Engineer: The binder, an antibody Fv, covers a surface of loops, strands and a short helix on an SH3 domain-containing protein from Verrucomicrobiota.

The target, possibly one domain of that protein: MQRFTANSDYEEQDRRPIRLDVGDEVTAGPPDRAWPGWIWATDRDGNHGYIPEDDLQAIDGGRFRVTRAFDPTVLTIRRGDRLESLRQIHGWHWCRNEAGAEGWVAGYLLRPE

The starting design: VH: QVQLQESGPGLVKPSETLSLTCTVSGFDDDNSIIHWVRQAPGKGLEWLGVINYEGSTFYNTPFTSRLTISVDTSKNQFSLKLSSVTAADTAVYYCARQHNSTLDHWGQGTLVTVSS VL: EIVLTQSPDFQSVTPKEKVTITCRASQSVGKNLHWYQQKPDQSPKLLIKHASELASGIPSRFSGSGSGTDFTLTINSLEAEDAATYYCQQFVRARITFGQGTKLEIK

Analyst: The structures and every shift in binding come from computation, not measurement. HC and LC mark the binder's heavy and light chains, and residues without either label are the target's. Numbering runs sequentially along each chain.

Engineer: What happens with glutamine in place of HC Ser56 and tryptophan in place of HC Gln98?

Analyst: Predicted binding is reduced. HC Gln56 keeps the serine's contact with Tyr108 and reaches Gly107, while HC Trp98 rests against Ser8 and Leu109, which the glutamine only grazes. These added contacts don't explain the loss, and the starting design remains the current lead.

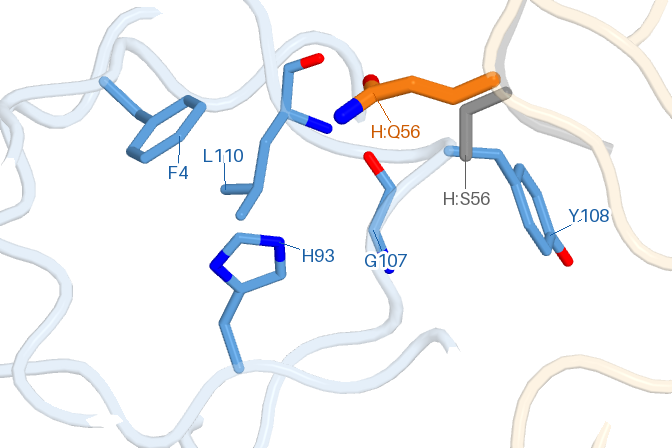
Glutamine (orange) in place of HC Ser56 (gray), with target residues including Gly107 and Tyr108 in blue. In every panel, a dashed line is a polar contact in that particular model; the text follows the consensus of the predictions, so the two can differ.

Engineer: And isoleucine in place of HC Glu54, with glutamate in place of HC Gln98?

Analyst: That pair is expected to reduce affinity greatly. In the current lead, HC Glu54 lies against Pro112 and HC Gln98 skims Ser8, Tyr108 and Leu109. The variant cannot be placed reliably on the target, so there are no new contacts to interpret.

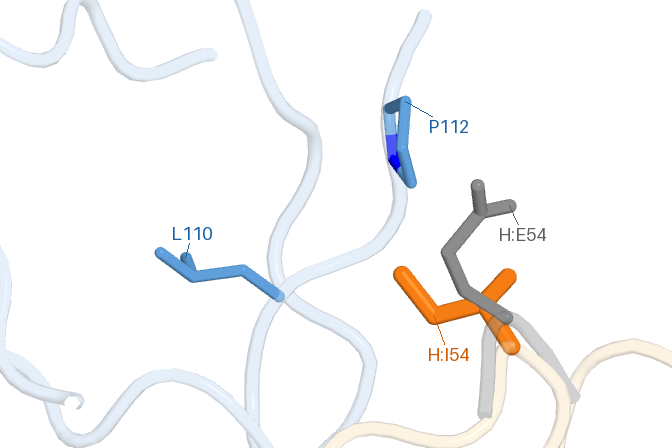
Isoleucine in place of HC Glu54, with the target's Leu110 and Pro112.

Engineer: What about tryptophan in place of HC Asn31 and glutamine in place of HC Ile33?

Analyst: Predicted binding is reduced. The tryptophan keeps the asparagine's contact with Arg79 but loses Asn7. HC Gln33 hydrogen-bonds to Ser8 and the Asn7 backbone, yet gives up the isoleucine's packing against Tyr108. Polar bonds may compensate poorly for that nonpolar contact, though either swap could be responsible.

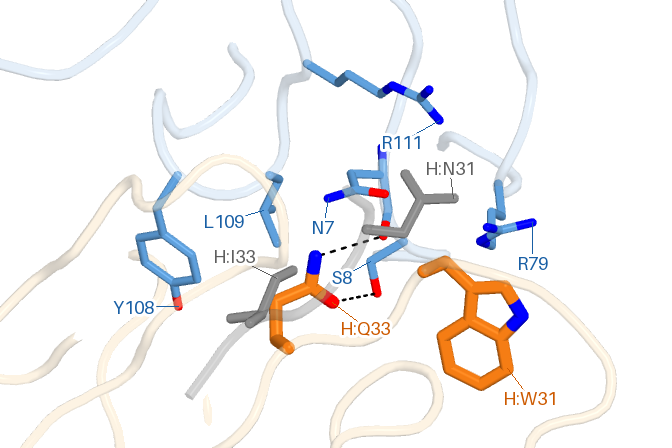
Glutamine in place of HC Ile33 and tryptophan in place of HC Asn31, with the target's Asn7, Ser8, Arg79 and Tyr108.

Engineer: How does methionine in place of HC Phe58 fare?

Analyst: Predicted binding is improved, and this variant becomes the current lead. This CDR-H2 position keeps Trp35 and Tyr108, leaves Gly91, Trp92 and Ala106, and gains Ala34. LC Arg95 loses Trp35, while LC Arg93 adds a backbone hydrogen bond with it and a salt bridge with Asp32. Flexible methionine may fit among the aromatic residues more easily than a rigid ring.

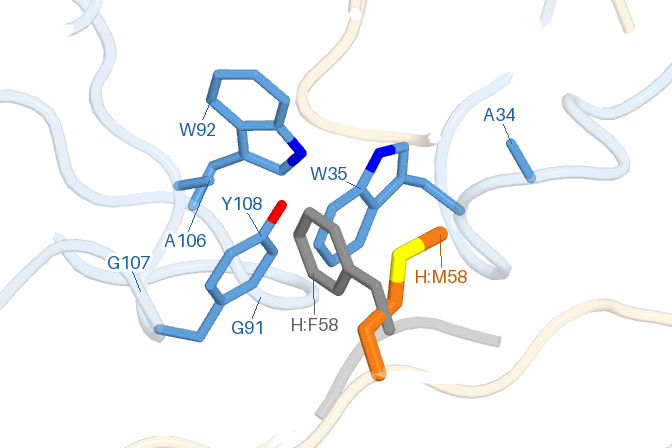
Methionine in place of HC Phe58, with the target's Ala34, Trp35, Trp92 and Tyr108.

Engineer: What does histidine in place of LC Ala94 do?

Analyst: It is expected to reduce affinity sharply. The CDR-L3 alanine nestles against Trp92 and Tyr108, its backbone hydrogen-bonding to Tyr10 and Tyr108. Histidine adds packing with Tyr10 and Ala106 but trades the backbone bond to Tyr108 for a side-chain one. LC Arg93 also switches from Asp32 to Asp14 and leaves Tyr50. The site probably has too little room for a ring.

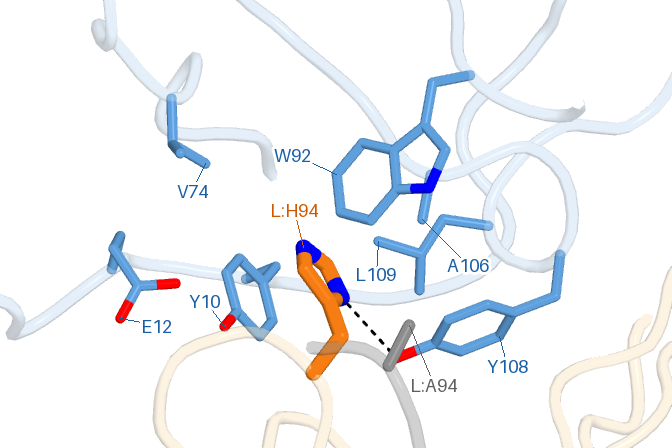
Histidine in place of LC Ala94, with the target's Tyr10, Trp92, Ala106 and Tyr108.

Engineer: And tyrosine in place of HC Met58, with glutamine in place of LC Arg93?

Analyst: Predicted binding is greatly reduced. The tyrosine loses Ala34 but hydrogen-bonds to the backbones of Gly91 and Gly107. The glutamine lacks the arginine's salt bridge with Asp32 and its packing against Trp35 and Tyr50. Losing that long, charged side chain plausibly hurts, but so might returning a ring to HC position 58.

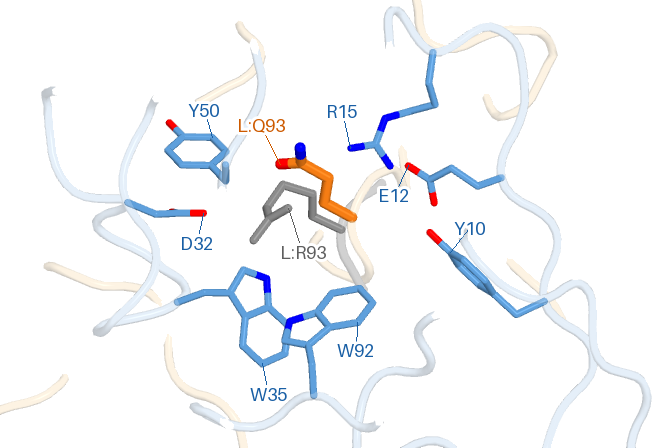
Glutamine in place of LC Arg93, with the target's Tyr10, Asp32, Trp35 and Tyr50.

Engineer: What about serine in place of HC Ile33 and isoleucine in place of LC Arg95?

Analyst: Together they are expected to reduce affinity substantially. HC Ile33 sits against Asn7, Tyr108 and Leu109, whereas serine offers hydrogen bonds to Asn7 and the Tyr108 backbone. LC Ile95 keeps Ala34 and adds Trp35. Lost nonpolar packing in CDR-H1 is again a suspect, though not an isolated one.

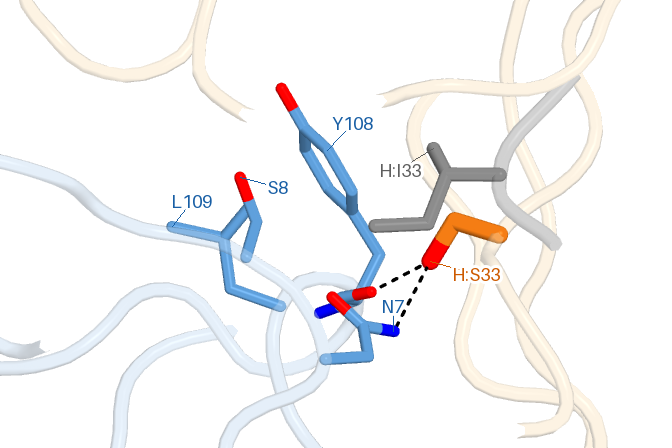
Serine in place of HC Ile33, with the target's Asn7, Tyr108 and Leu109.

Engineer: How about tyrosine in place of HC His99, together with histidine in place of LC Ala94?

Analyst: Predicted binding is greatly reduced. HC His99 only brushes Ser8 in the current lead, while LC Ala94 is tucked against Trp92 and Tyr108. No dependable bound arrangement emerges for this variant, but the LC swap is damaging alone and could account for the loss.

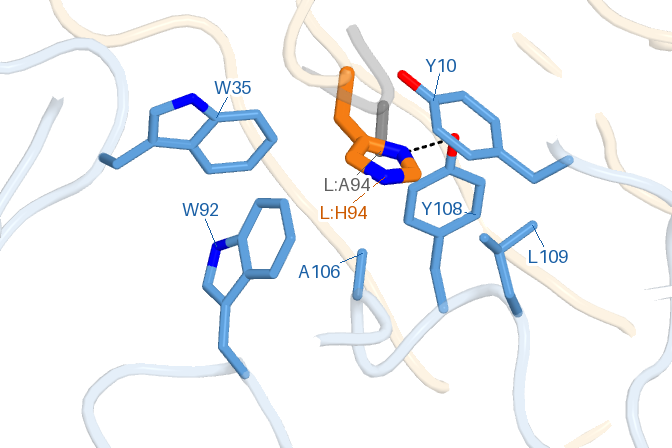
Histidine in place of LC Ala94, with the target's Tyr10, Trp35, Trp92 and Tyr108.

Engineer: And arginine in place of HC Asn31, with leucine in place of LC Phe91?

Analyst: This variant is expected to reduce affinity by a wide margin. The arginine loses the asparagine's hydrogen bond to Arg111 and puts a positive charge beside Arg79, where repulsion is likely. The leucine touches Tyr10 but lacks the phenylalanine's backbone hydrogen bond to it, which may also matter.

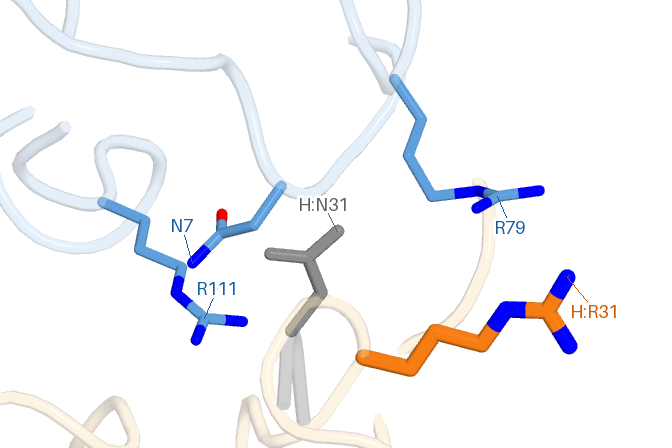
Arginine in place of HC Asn31, with the target's Asn7, Arg79 and Arg111.

Engineer: What comes of tyrosine in place of HC Glu54 and glycine in place of HC Asn100?

Analyst: The pair is expected to enhance affinity, and both swaps join the current lead. Tyrosine lies against Arg111 and Pro112 as glutamate does, perhaps offering them a broader surface. In CDR-H3, glycine gives up a backbone hydrogen bond to Ser8 and most of the contact with Asp9. The contacts don't establish which swap helps.

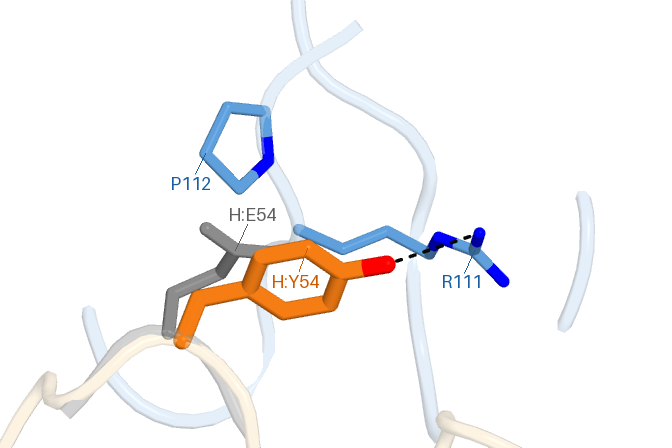
Tyrosine in place of HC Glu54, with the target's Arg111 and Pro112.

Engineer: What about tyrosine in place of HC His99 on its own?

Analyst: Predicted binding is essentially unchanged, so the current lead keeps histidine. The histidine has no lasting contact with the target and the tyrosine merely grazes Arg79, suggesting that neither contributes much.

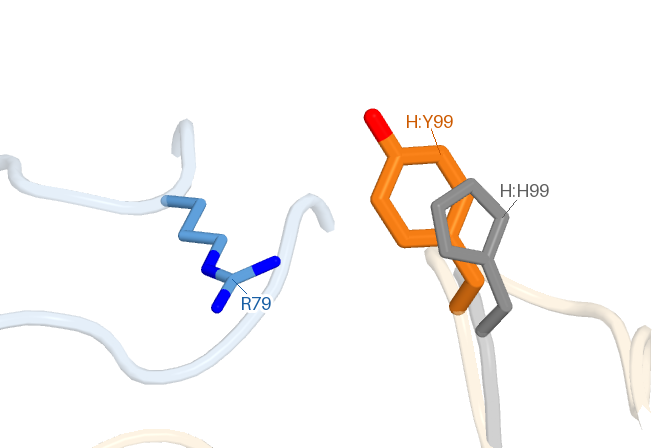
Tyrosine in place of HC His99, with the target's Arg79.

Engineer: And aspartate in place of HC Asn31, with tyrosine in place of LC Arg95?

Analyst: Predicted binding is improved, making this the current lead. Aspartate keeps the contacts with Asn7 and Arg79 and adds a salt bridge to the latter. Tyrosine rests on Ala34, as the arginine does. LC Val92 and LC Arg93 gain packing with Asp14, and LC Glu1 with Arg33, though LC Phe91 loses its bond to Tyr10. Charge pairing fits the earlier result with HC Arg31, but neither swap is isolated.

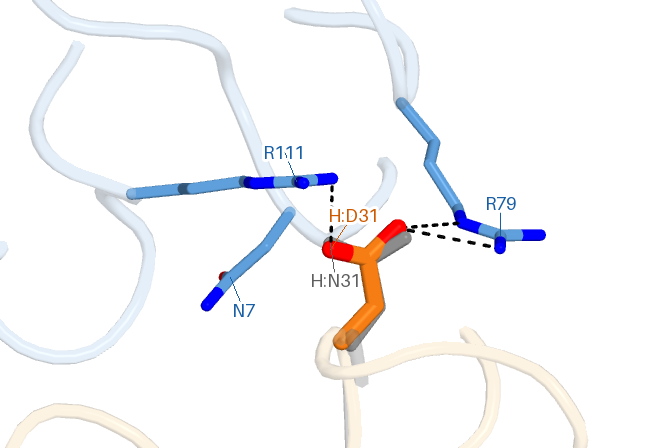
Aspartate in place of HC Asn31, with the target's Asn7, Arg79 and Arg111.

Engineer: How does valine in place of HC Ile33 fare?

Analyst: It is expected to reduce affinity. Valine, one carbon smaller, still meets Tyr108 but no longer reaches Asn7, and HC Ser56 loses its hydrogen bond to the Tyr108 backbone. New bonds elsewhere, to Ser8 and Tyr10, apparently don't compensate. Isoleucine seems to fill this space better.

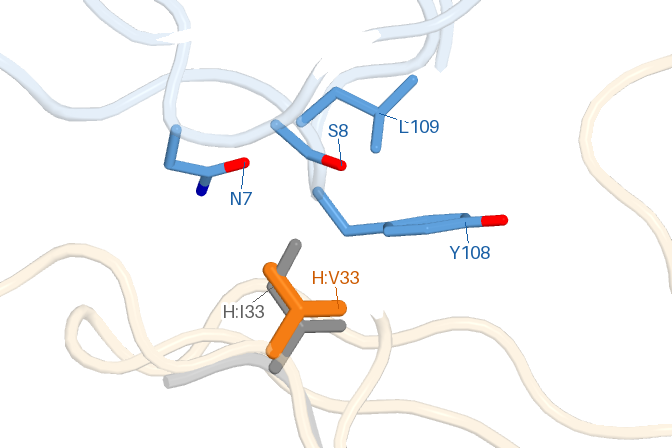
Valine in place of HC Ile33, with the target's Asn7, Ser8 and Tyr108.

Engineer: What about phenylalanine in place of HC Gln98 and asparagine in place of HC Gly100?

Analyst: Predicted binding is reduced. Both positions only skim the surface around Ser8, before and after, so their own contacts explain little. LC Phe91 gains contact with Tyr108, but LC Arg93 loses its salt bridge with Asp14, a possible indirect cost.

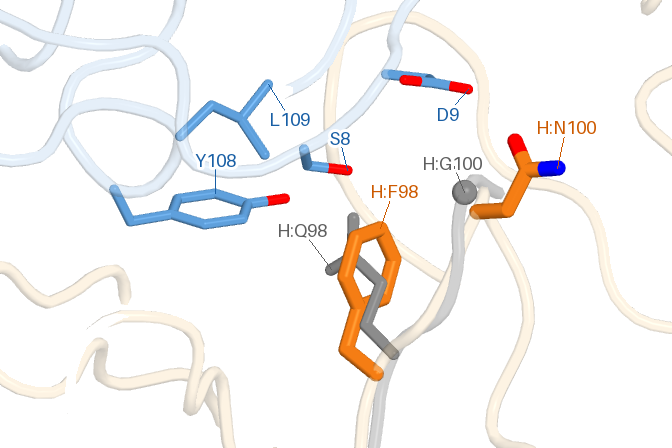
Phenylalanine in place of HC Gln98 and asparagine in place of HC Gly100, with the target's Ser8, Asp9 and Leu109.

Engineer: And asparagine in place of HC Asp31, with tyrosine in place of LC Ala94?

Analyst: Predicted binding is sharply reduced. Asparagine forfeits the Arg79 salt bridge. Tyrosine keeps the alanine's backbone bonds and also reaches Val74, Ala106 and Leu109, but LC Val92 and LC Arg93 lose their packing with Asp14. As with histidine, a ring here may displace the loop, although both swaps could contribute.

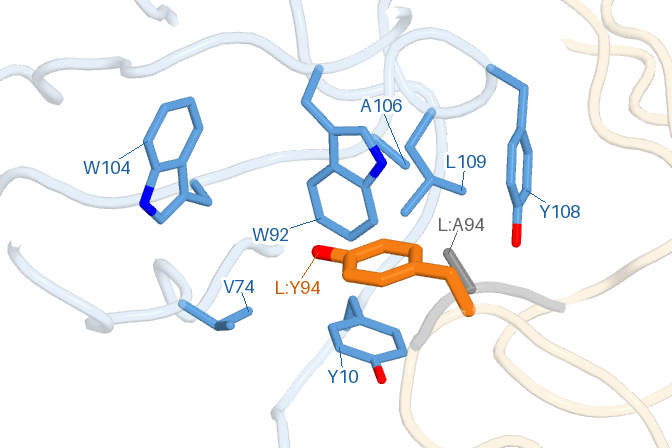
Tyrosine in place of LC Ala94, with the target's Tyr10, Val74, Trp92 and Tyr108.

Engineer: Which design comes out best overall?

Analyst: The one carrying HC Asp31, HC Tyr54, HC Met58, HC Gly100 and LC Tyr95. Its predicted binding is greatly improved over the start, and its interface is modelled with confidence.

Its sequence: VH: QVQLQESGPGLVKPSETLSLTCTVSGFDDDDSIIHWVRQAPGKGLEWLGVINYYGSTMYNTPFTSRLTISVDTSKNQFSLKLSSVTAADTAVYYCARQHGSTLDHWGQGTLVTVSS VL: EIVLTQSPDFQSVTPKEKVTITCRASQSVGKNLHWYQQKPDQSPKLLIKHASELASGIPSRFSGSGSGTDFTLTINSLEAEDAATYYCQQFVRAYITFGQGTKLEIK

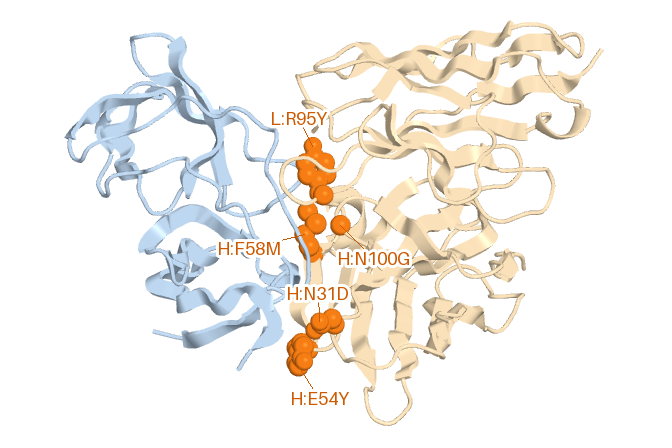
The final complex, with the target pale blue, the binder pale orange and side chains that differ from the start as orange spheres.

Engineer: So what does this target want from a binder?

Analyst: The predictions favor a close nonpolar fit around Tyr108: isoleucine at HC 33, flexible methionine at HC 58 and small alanine at LC 94, with HC Asn52 hydrogen-bonding to the backbones of Tyr108 and Leu110. Around that core they favor complementary charges, with HC Asp29, HC Asp30 and HC Asp31 facing Arg79 and Arg111, and LC Arg93 pairing with Asp14 and Asp32. HC Asp31, HC Tyr54, HC Gly100 and LC Tyr95 have support only from paired swaps.

They disfavor rings at LC 94 and smaller or polar residues at HC 33. With less certainty, they also disfavor positive charge beside Arg79 and replacing HC Gln98 or LC Arg93.